# Nanobody variants against an Actinomycetes head-tail adaptor

Target, the head-tail adaptor from Actinomycetes (possibly a single domain of it): MRRGITHRLIETATVERSVSTPDGAGGWTQTWQQVGTEPARLSQPHPAEQTTADRSEAQVSHDVYLQPDADVRRGDRLSLRGLVLEVAAVVEPSVPIYRKASCTSTQP

Starting nanobody, numbered sequentially rather than by an antibody scheme: QVQLVESGGGLVQAGGSLRLSCAASGFTSSIPGMAWYRQAPGKEREWVAAISIFFGYIKYADSVKGRFTISRDNAKNTVYLQMNSLKPEDTAVYYCYVLSSTEYWGQGTQVTVSA

Modelled complex:
């Protein structure tokens, strides 16, 4: 009988970042580029309530736990379990034993 | 109700040992990791030892490496700090800490090491 905390639910997240590059004609182009993959653990989803009522029902919040050296930034996208999650914030404890990405799922 | 409860503090002579416990209760999801911090009188709180439960890492501050050992009981949501070869400069209140949905701190346990 086991009642401990486990890490059996570690998955691989693909990290994408929007990058502005010169287009060679005096402007710039935004592209989503895969910048890497990270071991990740997705927490249970919960409702996000940040805006007026009309839009709050389309937002779901997720906490994603990452290794302390994960290069994941606000504005990145994380893909795992068939979800695309937008990183709203990255928080870590004052000792860097993991990072927490607070994410929302995007719904059309 | 989320709680972190430290125990095992006390008075000990230099060179002695103590074992601290931190019991976590009331968490609705798995705990990603736990850490020990300490705060000596007149000083800022400083990190001591940490365990990443999700990823299996253990880290120690340089000042305690080789003397302190963090461990956990998989069955109990409890983390231990075995403190050996204690020095007077280890005198502090020791706190356990979890970052999950938000930050959680225990209320602390006093460790006093006499010369």

All structures and binding effects described here were computed, not measured.

(1) F54L/Y97R/L99I, spanning CDR2 and CDR3, was predicted to be harmless. L54 lay against target R41 and Y65 as the phenylalanine had, suggesting that an aromatic ring was dispensable there. Binder R97 hydrogen-bonded to target S94, whereas the tyrosine had only grazed target P93, and I99 added target I97 to the leucine's contacts with P93 and Y98. However, the pose shifted and binder S100 lost its backbone hydrogen bond to target K100, possibly offsetting these gains. The starting design remained the parent.

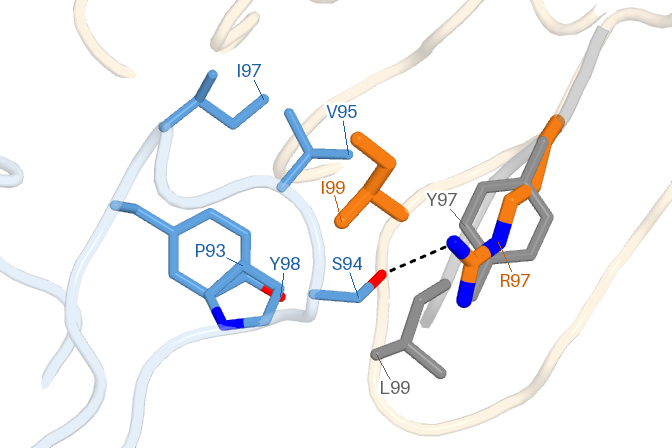
L99I and Y97R near target P93, S94, I97 and Y98, with the old binder laid onto the new pose, old side chains gray, new ones orange and target residues blue. Here and below, any dashes link polar atoms that lie close in one sampled model; a bond that most other predictions lack is treated as absent in the text.

(2) With M34Y/S101D, in CDR1 and CDR3, the score was essentially unchanged. Binder residue 34 merely brushed target I97 as either methionine or tyrosine. D101 kept the serine's backbone hydrogen bond to target K100, an interaction that needs no particular side chain. Neither replacement was retained.

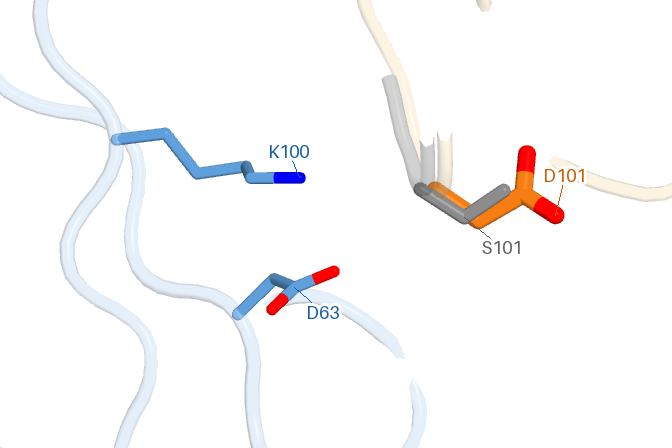
S101D beside target D63 and K100.

(3) The CDR2 candidate I53L/F54L was predicted to bind more weakly and was dropped. It could not be placed reliably on the target. Binder F54 had rested on target R41 and Y65, while I53 had made no consistent contact. Because F54L was tolerated in candidate 1, I53L or the pairing may have disturbed the loop, but the contacts did not reveal a cause.

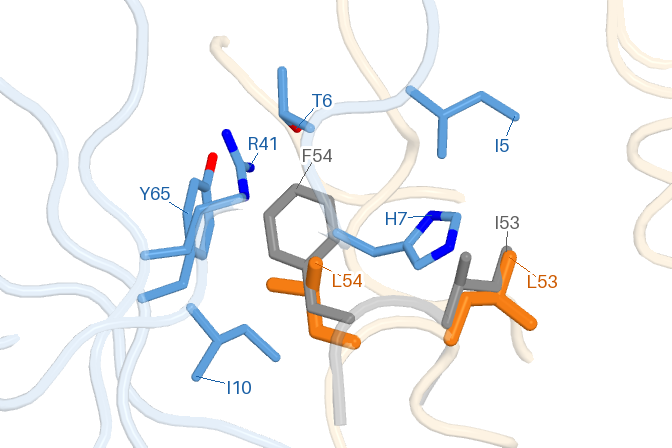
F54L and I53L near target H7, I10, R41 and Y65.

(4) F54N/Y57F, also in CDR2, was predicted to be very harmful, and the parent stood. No dependable binding mode emerged. Asparagine put a small polar group where binder F54 had covered target R41 and Y65, and phenylalanine lacked the hydroxyl of binder Y57, which had hydrogen-bonded to target Q67. Either change could have contributed.

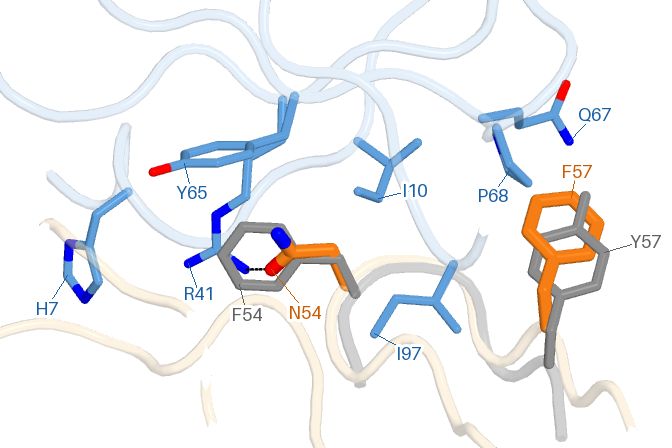
Y57F and F54N near target R41, Y65 and Q67.

(5) The CDR3 pair S100A/S101Q scored about level with the parent and was not kept. The backbone hydrogen bonds from binder S100 to target Y65 and K100, and from S101 to K100, gave way to glancing contacts. That this cost so little suggested that the segment contributed only modestly.

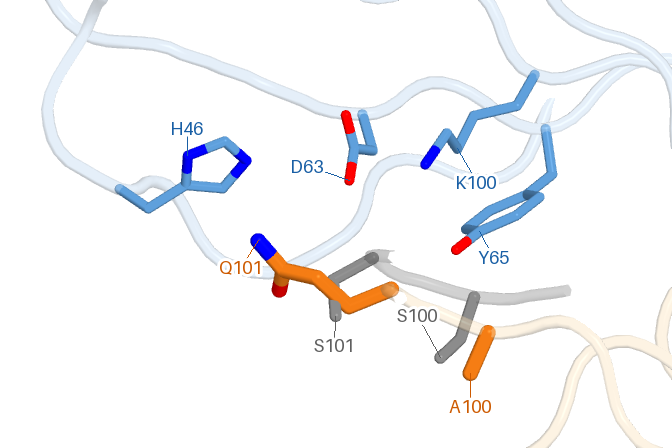
S100A and S101Q near target H46, Y65 and K100.

(6) S30R/G33V, in CDR1, was far inferior by the score and was discarded. Its placement on the target was uncertain. Binder S30 had hydrogen-bonded to target R41, so an arginine there may have met charge repulsion. Binder G33 had sat just within reach of target I97 and Y98, where a branched valine might crowd the surface or strain the loop.

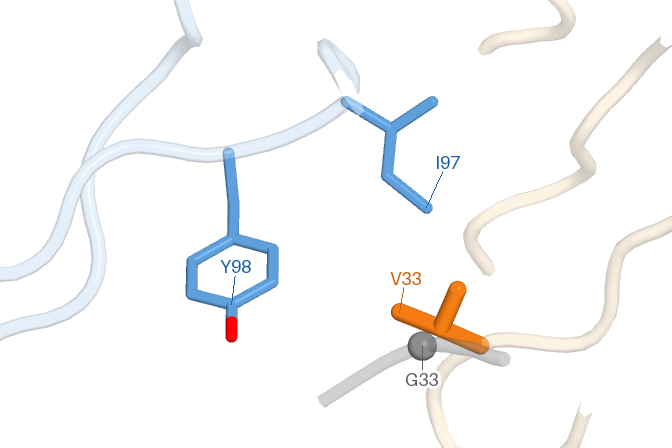
G33V beside target I97 and Y98.

(7) The modelled interface improved with P32F/F54I, in CDR1 and CDR2, and this candidate became the parent. Binder F32 met target Y65 and Y98 as the proline had, plausibly offering the two tyrosines a broader, aromatic surface. I54 kept target R41 but left Y65. The pose shifted, and binder Y57 gained hydrogen bonds to the backbone of target P96 and I97. Binder A50 lost contact with target I97, and binder L99 and S100 lost backbone hydrogen bonds to target Y98 and K100, respectively. Neither replacement could be credited alone.

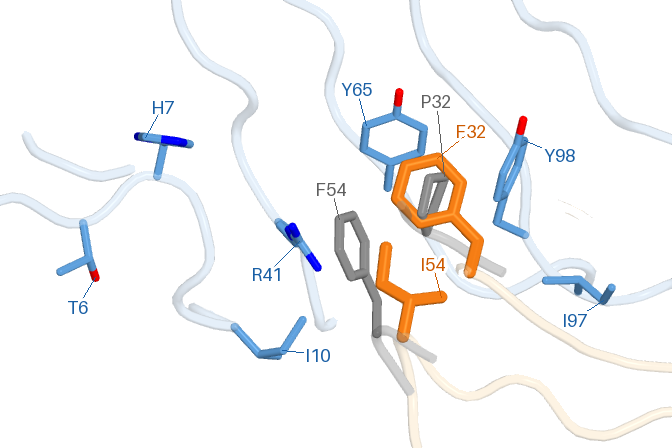
F54I and P32F near target R41, Y65, I97 and Y98.

(8) F32D/Y57H, in CDR1 and CDR2, was predicted to bind far more weakly and was not adopted. The modelling did not settle on a complex. Aspartate put a charge where binder F32 had lain against target Y65 and Y98, probably a poor match for those rings. Histidine may not have reproduced the bonds from binder Y57 to the backbone of target P96 and I97, or its contact with P68.

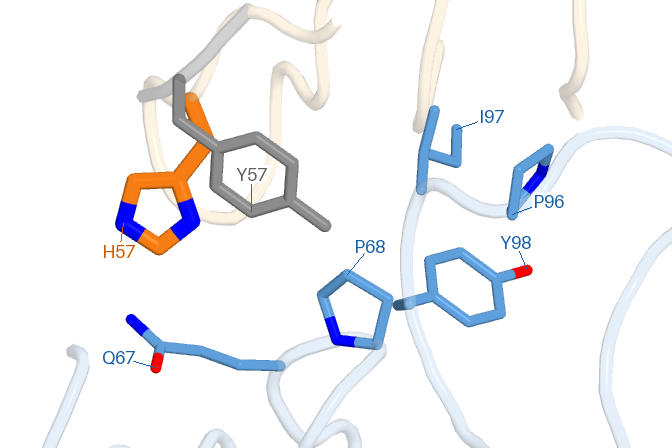
Y57H near target P68, P96 and I97.

(9) S30E/Y57S, in CDR1 and CDR2, was predicted to be helpful and supplied the next parent. Binder S30 had by now only skimmed target R8 and R41, whereas the longer, acidic E30 lay against R8 and formed a salt bridge with R41. S57 gave up the tyrosine's contacts with target P68, P96 and I97 and made no lasting ones of its own. Charge complementarity was the likelier source of the gain, although it was not tested alone. The bonds from Y57 were evidently dispensable here, which pointed toward F32D as the problem in candidate 8.

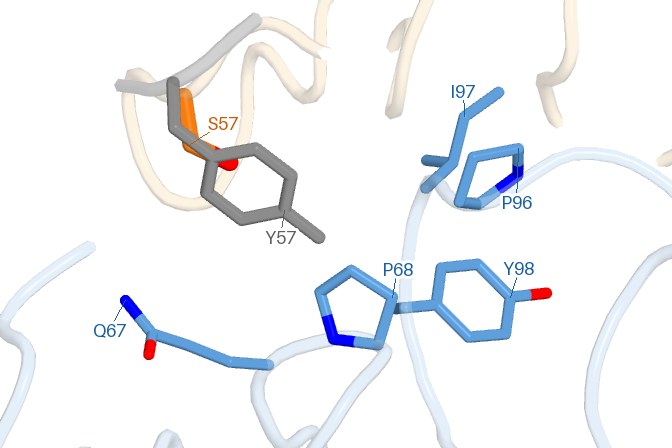
Y57S near target Q67, P68, P96 and I97.

(10) G33A/F55L/L99P, with one replacement in each CDR, was predicted to be highly harmful and was set aside. No trustworthy pose was obtained. Binder F55 had spanned target I10, P39, Y65, L66 and Q67, and binder L99 had covered target P93, I97 and Y98. Both replacements reduced hydrophobic bulk, and proline also constrains the backbone. Alanine added a methyl group at binder position 33, close to target I97.

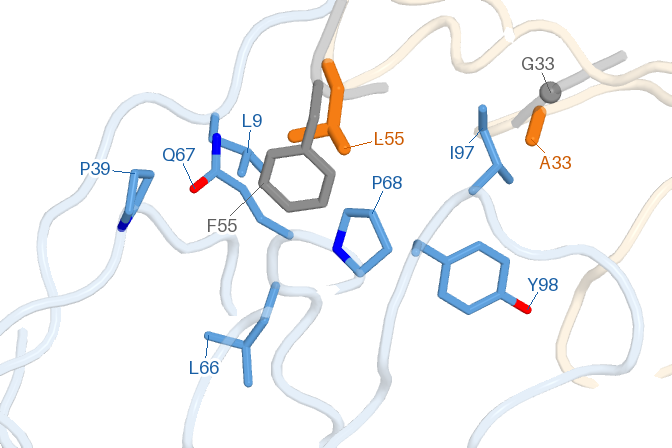
F55L and G33A near target P39, L66, Q67 and I97.

(11) F32Y/F55L, in CDR1 and CDR2, was predicted to bind about as tightly as the parent, which was retained. Binder Y32 preserved the contacts with target Y65 and Y98. L55 no longer reached target I10 and P39, but kept Y65, L66 and Q67, added Y98 and made a backbone hydrogen bond to Q67. Binder S57 also bonded to target Q67. Leucine could therefore serve at position 55, making G33A or L99P the stronger suspect in candidate 10.

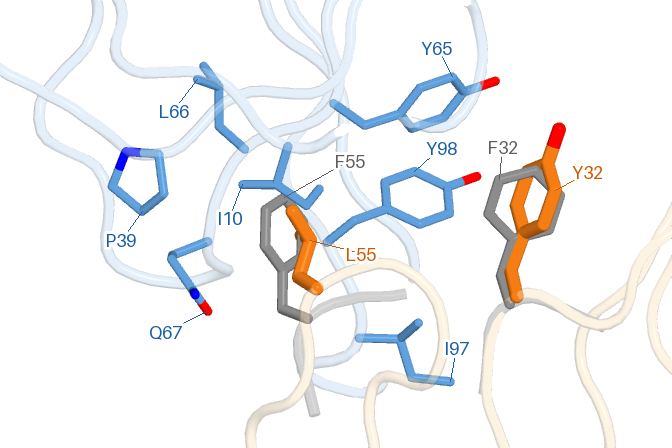
F55L and F32Y near target I10, P39, Y65, Q67 and Y98.

(12) The modelled interface deteriorated sharply with E30R/F55Y, in CDR1 and CDR2, and the parent was unchanged. The candidate had no credible pose. Reversing the charge of binder E30 removed the partner of target R41 and presumably set a positive group against R8 and R41. Tyrosine added a hydroxyl to a ring that had fitted among target I10, P39, Y65 and L66, perhaps with little room to spare.

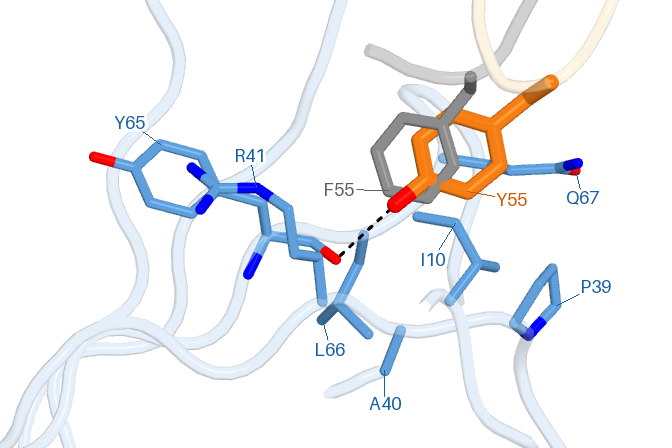
F55Y near target I10, P39, Y65 and L66.

(13) E30D/G33N, in CDR1, was much inferior by the score and was not carried forward. Its position on the target was unresolved. Aspartate kept the charge of binder E30 but, being shorter, may not have reached target R41. Alternatively, asparagine may not have fitted beside target I97. Every replacement of binder G33 had accompanied a large decline, although always together with other changes.

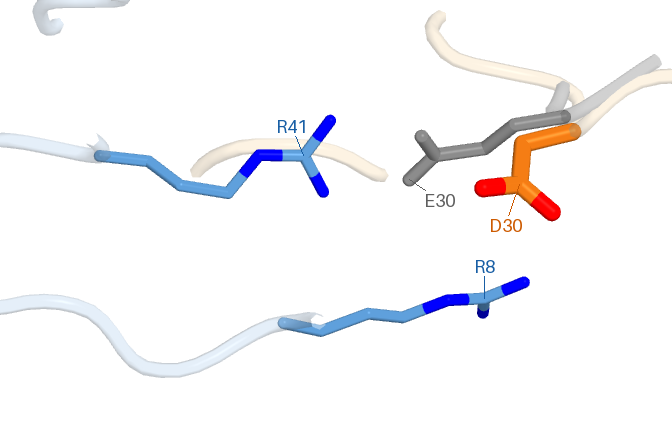
E30D near target R8 and R41, with the variant laid onto the earlier design's pose.

(14) For A50M/K59M, in CDR2, the prediction was much weaker binding, so the parent stayed. Both original side chains had rested on target P96. Binder M50 lay on target I97 instead, and M59 only grazed target P68. Binder E103 gained a hydrogen bond to target S94, but binder Y37 lost its own, and binder W47 and S52 lost contact with target V95 and I97, respectively. The bulkier residue at position 50 may have pushed this target loop away from the framework.

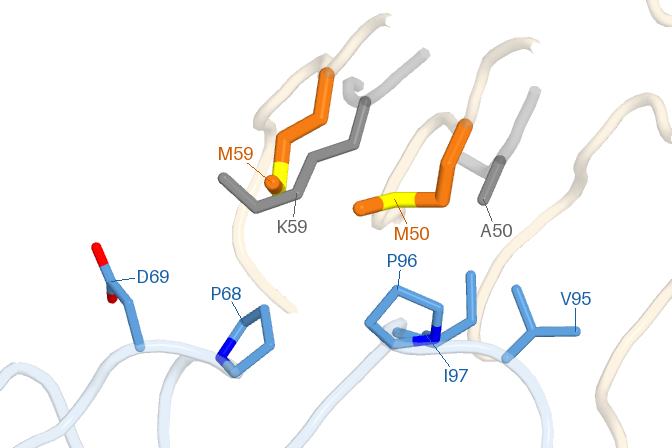
A50M and K59M near target P68, V95, P96 and I97.

(15) F32M/L99F, in CDR1 and CDR3, was predicted to be harmful and was not taken up. Binder M32 kept target Y65 but lost Y98, while F99 kept target Y98 but lost P93 and I97. Both replacements were hydrophobic, so shape probably mattered: a flexible chain covered less than the ring at position 32, and a rigid ring covered less than the branched leucine at 99.

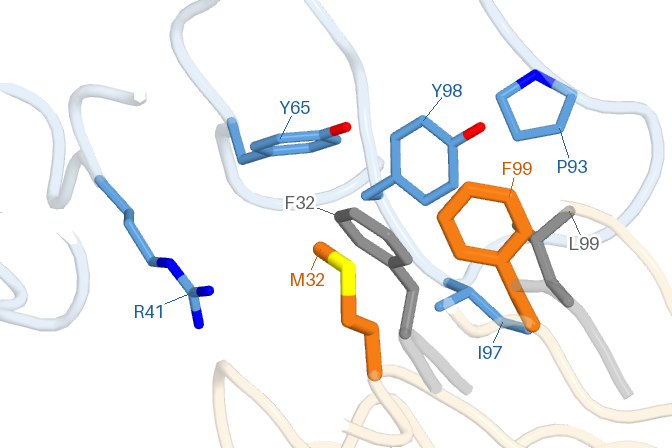
L99F and F32M near target Y65, P93, I97 and Y98.

(16) E30V/A35I/S52W, in CDR1 and CDR2, scored far below the parent and was rejected. No convincing complex was modelled. Valine could not maintain the salt bridge from binder E30 to target R41. Isoleucine enlarged binder A35, which had lightly touched target V95. Tryptophan displaced the small S52, which had nestled against target I97 and hydrogen-bonded to its backbone. Lost charge pairing and crowding were both plausible causes.

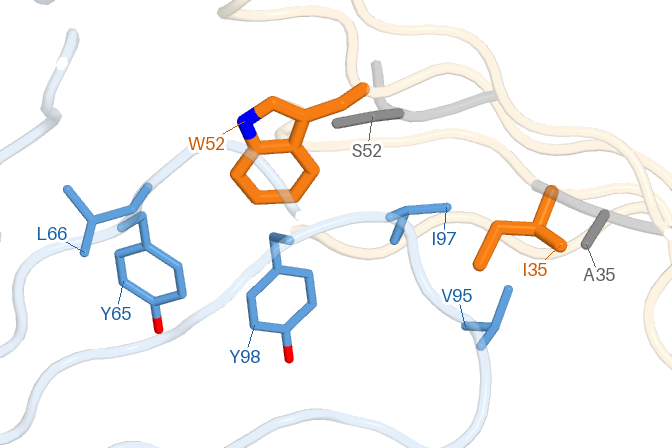
S52W and A35I near target V95, I97 and Y98.

(17) I53F/I58T/T102R, in CDR2 and CDR3, was predicted to bind more tightly and replaced the parent. None of these binder positions touched the target consistently, before or after. Elsewhere, binder S57 gained a hydrogen bond to target Q67, while binder Y37 lost its bond to target S94 and W47 lost contact with target V95. The contacts did not explain the improvement, which may have arisen indirectly through loop conformation.

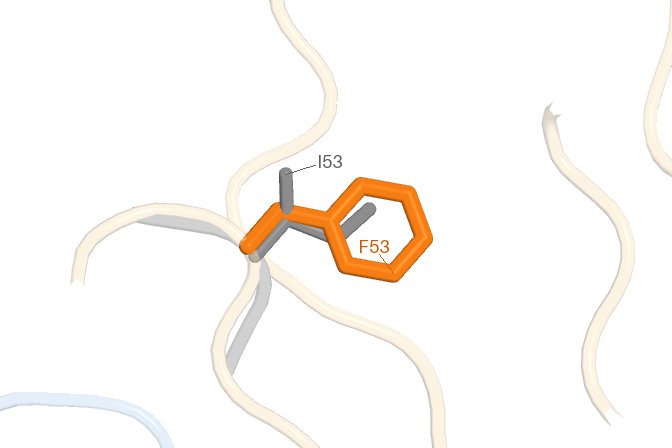
I53F, with no target residue close enough to be drawn.

Candidate 17 was the best design overall, far superior to the start by the score and with a confidently modelled interface. It carried S30E/P32F/I53F/F54I/Y57S/I58T/T102R.

Final sequence: QVQLVESGGGLVQAGGSLRLSCAASGFTSEIFGMAWYRQAPGKEREWVAAISFIFGSTKYADSVKGRFTISRDNAKNTVYLQMNSLKPEDTAVYYCYVLSSREYWGQGTQVTVSA

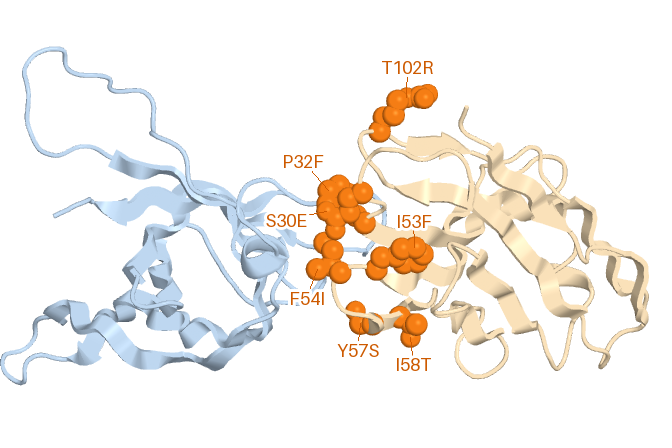
The whole final complex, with the target pale blue, the binder pale orange and side chains that differ from the start shown as orange spheres.

The predictions favored a hydrophobic cover over target Y65, I97, Y98 and their neighbors, bordered by complementary charges. In the binder, this meant phenylalanine or tyrosine at 32, a hydrophobic residue such as isoleucine at 54, phenylalanine or leucine at 55, and leucine or isoleucine at 99. Glutamate at binder position 30 suited target R8 and R41, and binder K59 formed a salt bridge with target D69 in the final model. Small binder residues at 50 and 52 accommodated target P96 and I97, while binder Y37, W47 and Y97 lay against target V95 or P96. Serine sufficed at binder position 57, opposite target Q67.

The predictions disfavored candidates with arginine at binder position 30, any tested substitute for G33, aspartate or methionine at 32, asparagine at 54, tyrosine at 55, added bulk at 35, 50 or 52, or proline or phenylalanine at 99. Because replacements were always tested in groups, these single-position preferences remain inferences.